# Antibody Fv design against a KEOPS Pcc1-like subunit

The starting design was an antibody Fv laid across the strands and helices of a Pcc1-like subunit of the KEOPS complex from a Thermoprotei archaeon. Nothing was tested at the bench, so all structures and binding effects are computed predictions.

Target sequence: MHKVELAIEIPERKLLKSLYQSLQAECKAPVDRSGRNIVTVRIVNKNLLISITSKNISNLRAVTNTYLYLIYAALSTLEAVNKY

Starting design: VH: EVQLVESGAEVKKPGASVKVSCKASGYTSTASFMHWVRQAPGQRLEWMGWILPAGGETKYSQKFQDRVTITRDTSASTAYMELSSLRSEDTAIYYCARGGTISLPFGYTISLPFLGYWGQGTLVTVSS VL: QSALTQPASVSGSPGQSITISCTGTSSYDEGLTLVSWFQQHPGKAPKLMLYDVSTRPSGVSSRFSGSKSGNTASLTISGLQAEDEADYYCSSPGDSNRHVFGGGTKLTVL

Numbering is sequential along each chain, not by an antibody scheme. The long CDR-H3 loop set heavy-chain Leu104, Pro105, Phe106, Tyr108 and Ile110 against a largely hydrophobic surface running from target Leu6 and Ile8 to Tyr72 and Leu75. Heavy-chain Ser111 and light-chain Ser96 paired backbone to backbone with target Ala7 and Lys3. Salt bridges joined heavy-chain Glu57 to target Arg42 and light-chain Asp52 to target Arg61. Each step was compared with the best design so far, the parent sequence.

Step 1. Heavy-chain Phe33Asn + Glu57Trp with light-chain Thr33Phe was predicted to bind worse. In the parent, Phe33 lay against target Glu5, Glu57 paired with target Arg42, and Thr33 touched target Ile57. The variant could not be placed reliably, so the lost charge pair is only one possible cause.

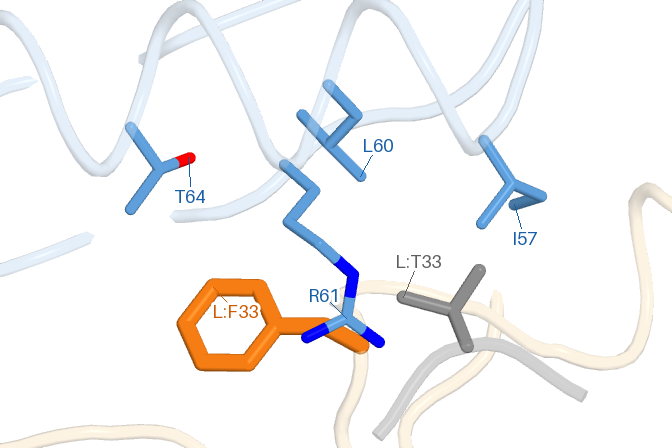
Light-chain Thr33Phe, laid onto the parent's pose near target Ile57, Leu60, Arg61 and Thr64, with the old side chain gray, the new one orange and the target blue. Throughout, dashed lines are the polar contacts of just the one model drawn; the text goes by what most predictions agree on, which may be fewer bonds.

Step 2. Heavy-chain Phe106Val + light-chain Asn97Ala was expected to hurt. Phe106 had covered target Leu75, Ser76 and Glu79, while Asn97 hydrogen-bonded to the backbone of target Glu5. Valine has less reach and alanine lacks a polar side chain, but no dependable pose showed which mattered.

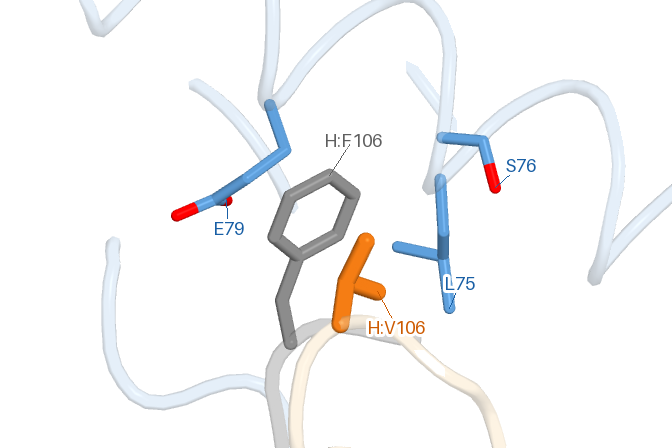
Heavy-chain Phe106Val with target Leu75, Ser76 and Glu79.

Step 3. Heavy-chain Tyr108Gln + light-chain Asp52Phe was predicted to be deleterious. Tyr108 had nestled among target Ile10, Glu12, Leu15 and Leu75, hydrogen-bonding to Glu12 and Glu79. The variant's placement was uncertain, though losing both that ring and the salt bridge to target Arg61 could account for the result.

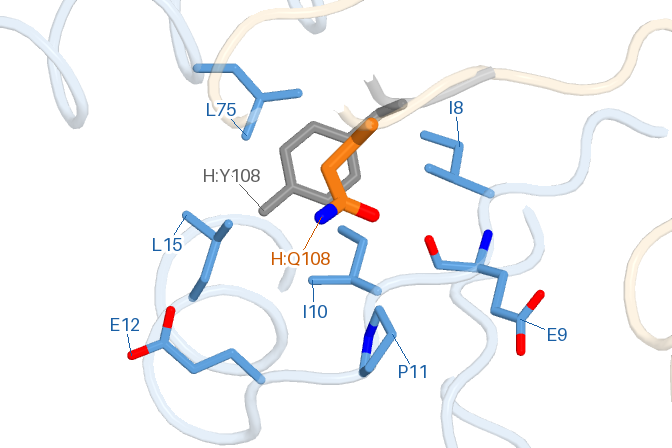
Heavy-chain Tyr108Gln with target Ile10, Glu12, Leu15 and Leu75.

Step 4. Heavy-chain Gly55Arg + Tyr108Arg with light-chain Asp95Asn was predicted to be damaging. Gly55 had only grazed target Val44, and Asp95 had rested on target Lys3. Arginine might complement the glutamates around position 108 but probably replaces the ring's packing poorly. No trustworthy pose was available to check this.

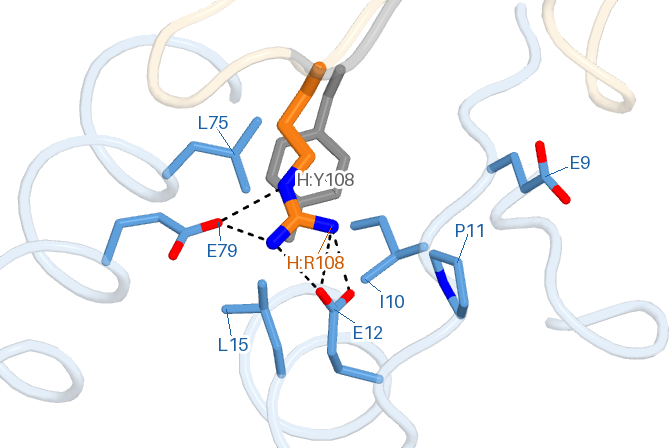
Heavy-chain Tyr108Arg with target Ile10, Glu12, Leu15, Leu75 and Glu79.

Step 5. Worse binding was predicted for heavy-chain Thr109Tyr + Ser111Ile. Thr109 had skimmed target Ala7, Ile8 and Glu9, and Ser111 had paired with the backbone of Ala7. Larger side chains may crowd this close approach to the strand, although the new arrangement was unresolved.

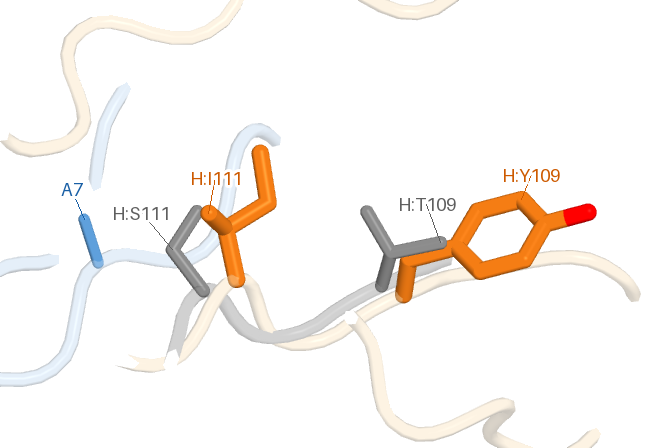
Heavy-chain Thr109Tyr and Ser111Ile with target Ala7.

Step 6. Heavy-chain Phe33Gln with light-chain Asp29Glu + Asp95Trp was expected to hurt. Asp29 had no lasting contact, which makes the changes beside target Glu5 (from Phe33) and Lys3 (from Asp95) the likelier causes. The variant had no reliable pose.

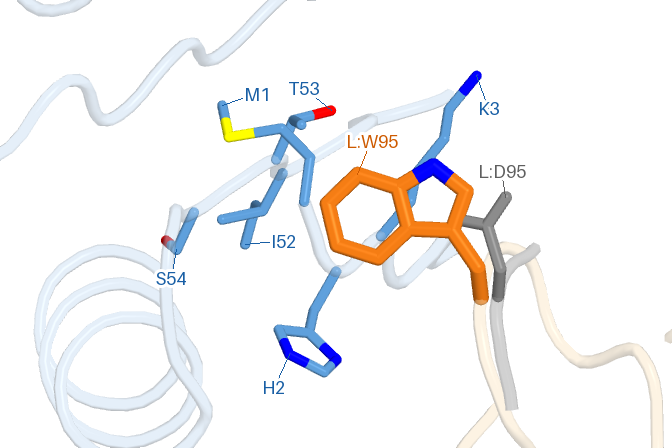
Light-chain Asp95Trp, laid onto the parent's pose near target Met1, His2 and Lys3.

Step 7. Heavy-chain Tyr108Phe + light-chain Asp52Gly was predicted to bind worse. The ring survived, but the hydroxyl that reached target Glu12 and Glu79 was removed, along with the charge facing target Arg61. Either loss could matter, and the variant's position remained doubtful.

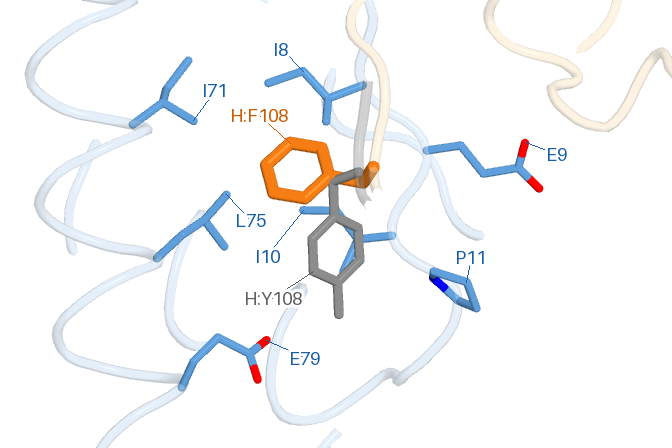
Heavy-chain Tyr108Phe with target Ile8, Ile10, Leu75 and Glu79.

Step 8. Heavy-chain Gly55Ser + light-chain Leu34Tyr was predicted to be beneficial and became the parent sequence. Ser55 stayed marginal to target Val44. Where Leu34 had just brushed target Arg61, the longer tyrosine lay against Arg61 and Thr64, a plausible source of the gain. Heavy-chain Thr30 and Ser111 also gained hydrogen bonds to target Asn47 and Ala7, respectively, while CDR-H3 traded some helix contacts.

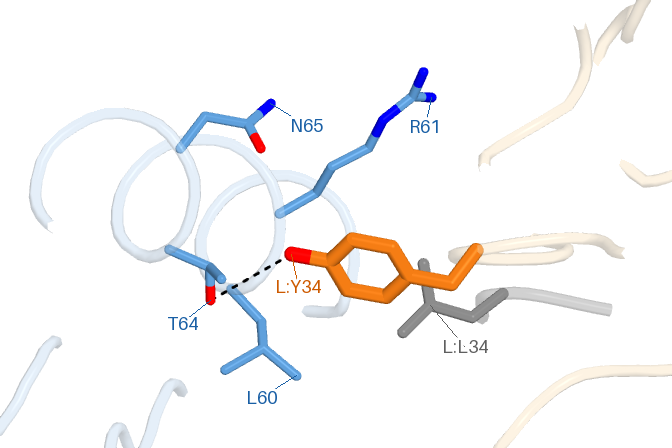
Light-chain Leu34Tyr with target Leu60, Arg61, Thr64 and Asn65.

Step 9. Heavy-chain Thr109Lys + light-chain Ser96Gly was expected to help and was carried forward. Lys109 remained peripheral to target Ala7, Ile8 and Glu9. Gly96 kept the pairing with target Lys3, which needs only backbone atoms, and light-chain Asn97 settled against target Glu5. These small changes do not clearly explain the gain.

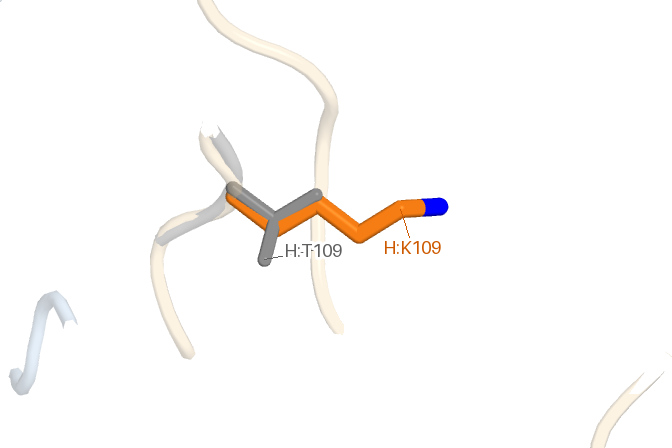
Heavy-chain Thr109Lys, with no target residue close enough to be drawn.

Step 10. Heavy-chain Ala54Asp + Leu104Phe with light-chain Tyr28Leu was predicted to be deleterious. Asp54 added a hydrogen bond to target Asn47, and position 28 stayed clear of the target. Phe104 gave up target Ile8 and spread across Leu68, Ile71, Tyr72 and Leu75. However, light-chain Gly96 lost its backbone pairing, and heavy-chain Ala31 and Leu52 lost strand contacts, suggesting that the local gains displaced the Fv.

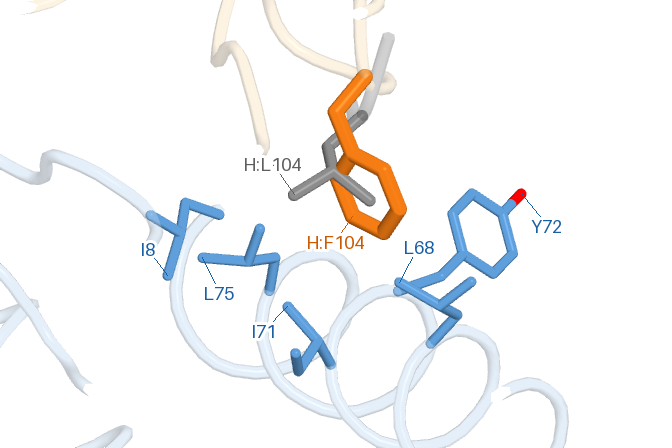
Heavy-chain Leu104Phe with target Ile8, Leu68, Ile71, Tyr72 and Leu75.

Step 11. Heavy-chain Ala31Leu + light-chain Thr33Tyr was predicted to be damaging. Ala31 had fitted against target Ala7, Ile8 and Glu9 and bonded to Asn47 through its backbone. Leucine made only glancing contact, as though too large for the space, and neighboring contacts with Asn47 also disappeared. Tyr33 reached target Leu60 but lacked threonine's hydrogen bond to Arg61.

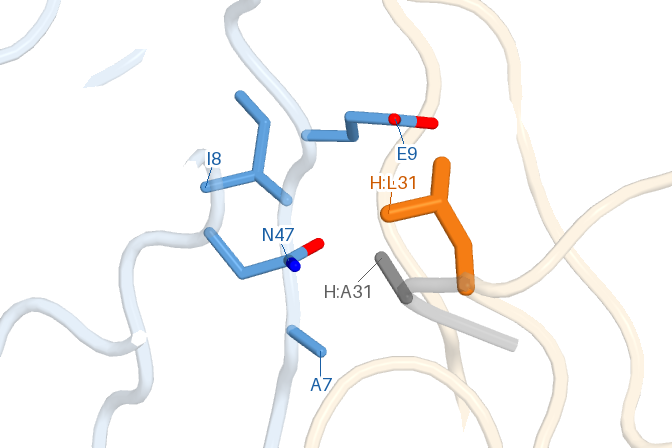
Heavy-chain Ala31Leu with target Ala7, Ile8, Glu9 and Asn47.

Step 12. Heavy-chain Glu57Asp + light-chain Tyr34Trp was predicted to bind better, giving a new parent sequence. The shorter acid preserved the salt bridge to target Arg42. Tyr34 had by then only a light hold on the helix, whereas tryptophan covered target Val4, Leu60, Arg61 and Thr64. Its broader ring probably filled this site more fully.

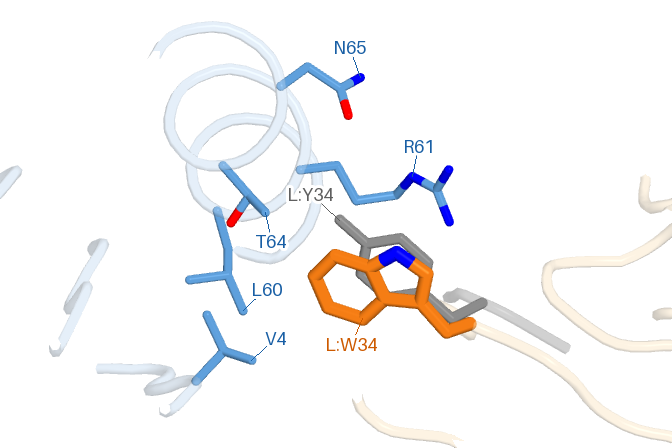
Light-chain Tyr34Trp with target Val4, Leu60, Arg61 and Thr64.

Step 13. Heavy-chain Ser55Asp + light-chain Leu32Asn was predicted to be neutral and was not kept. Asp55 pressed closer to target Val44 and Leu49 and took over the Arg42 salt bridge from heavy-chain Asp57. Position 32 remained marginal, and light-chain Asp52 lost its bridge to target Arg61. Gains and losses apparently cancelled.

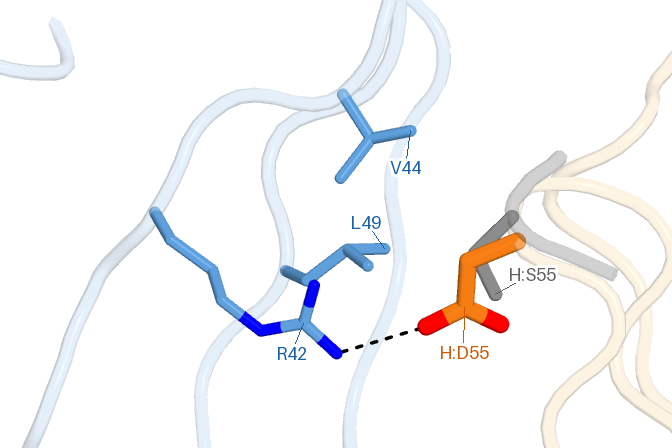
Heavy-chain Ser55Asp with target Arg42, Val44 and Leu49.

Step 14. Heavy-chain Phe106Tyr + light-chain Asn97Lys was expected to hurt. Tyr106 touched target Ser76 and Glu79 just as phenylalanine had. Lys97 formed no salt bridge with target Glu5 and lost asparagine's packing and backbone hydrogen bond there. Other hydrogen bonds along that strand went too, possibly outweighing new packing elsewhere.

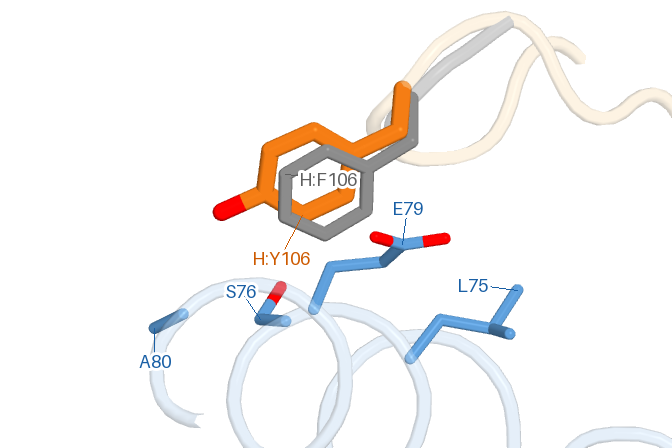
Heavy-chain Phe106Tyr with target Leu75, Ser76, Glu79 and Ala80.

Step 15. Heavy-chain Thr30Asp + Asp57Tyr + Lys109Asp was predicted to bind far worse. Asp30 kept its backbone bond to target Glu9 but brought a like charge beside it and dropped the hydrogen bond to target Asn47. Tyr57 merely leaned on target Arg42, ending the salt bridge. Asp109 added another acid at the margin of Glu9. Unfavorable electrostatics is the likely common thread.

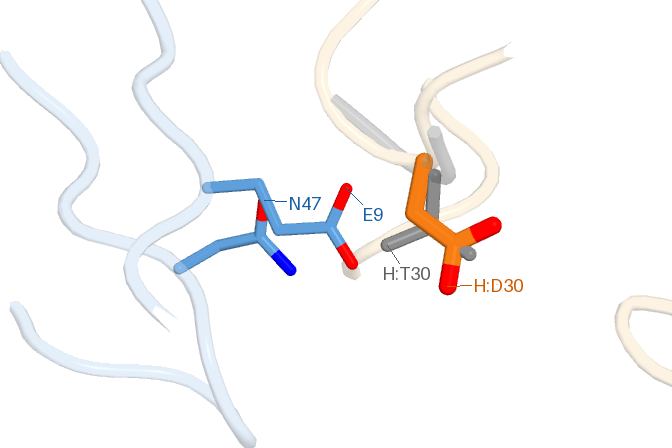
Heavy-chain Thr30Asp with target Glu9 and Asn47.

Step 16. Heavy-chain Phe106Leu with light-chain Tyr28Asp + Asp95Ser was predicted to be advantageous and was retained. Leu106 shifted from target Ser76 to Leu78 while keeping Glu79, and heavy-chain Pro105 took up Ser76. Ser95 preserved aspartate's hydrogen bond to the backbone of target Lys3, and Asp28 made no steady contact. The leucine pairing may have helped, although light-chain Trp34 lost target Val4 and Leu60.

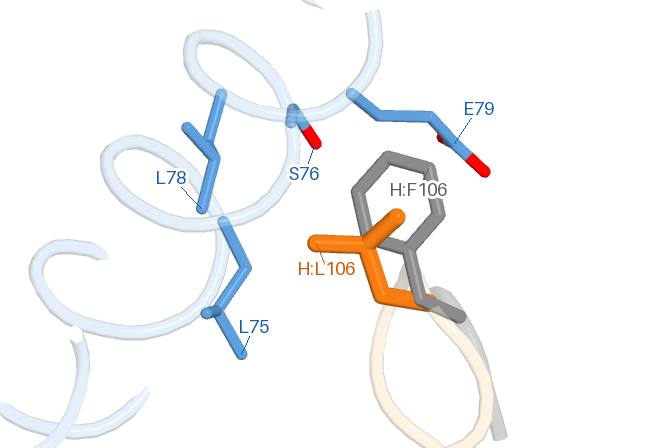
Heavy-chain Phe106Leu with target Leu75, Ser76, Leu78 and Glu79.

The step 16 design was the best overall, predicted to bind far better than the start, with a confidently modelled interface. It carried heavy-chain Gly55Ser + Glu57Asp + Phe106Leu + Thr109Lys and light-chain Tyr28Asp + Leu34Trp + Asp95Ser + Ser96Gly. No mutation was tried alone, so individual contributions remain inferences.

Final design: VH: EVQLVESGAEVKKPGASVKVSCKASGYTSTASFMHWVRQAPGQRLEWMGWILPASGDTKYSQKFQDRVTITRDTSASTAYMELSSLRSEDTAIYYCARGGTISLPLGYKISLPFLGYWGQGTLVTVSS VL: QSALTQPASVSGSPGQSITISCTGTSSDDEGLTWVSWFQQHPGKAPKLMLYDVSTRPSGVSSRFSGSKSGNTASLTISGLQAEDEADYYCSSPGSGNRHVFGGGTKLTVL

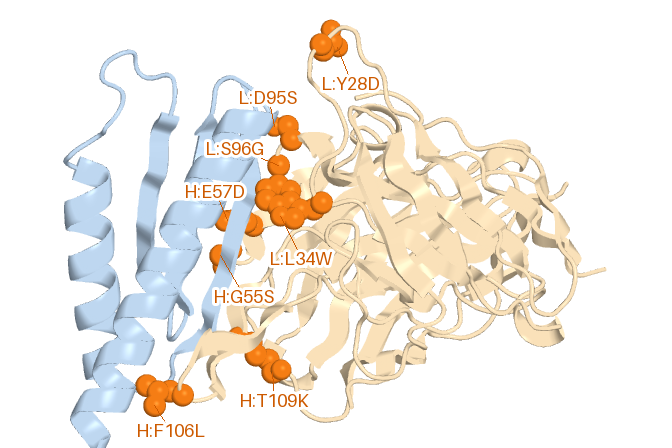
The final complex, with the target pale blue, the binder pale orange and side chains that differ from the start as orange spheres.

The predictions favor a binder that grips this target's first strand by its backbone and covers the adjacent hydrophobic surface. The strand was held by heavy-chain Ser111 at target Ala7, light-chain Ser95 and Gly96 at target Lys3, and light-chain Asn97 at target Glu5, all small or compact polar residues. In CDR-H3, the favored pattern was aliphatic side chains at heavy-chain 104, 106 and 110, plus Tyr108 offering both a ring and a hydroxyl near target Ile10 and Glu12. Heavy-chain Phe33 stayed against target Glu5. Light-chain 34 appeared to suit a large aromatic against target Arg61 and Thr64, with acids at heavy-chain 57 and light-chain 52 facing target Arg42 and Arg61. The predictions argue against negative charge near target Glu9, added bulk at heavy-chain 31 or 111, and extra packing bought at the cost of hydrogen bonds along the strand.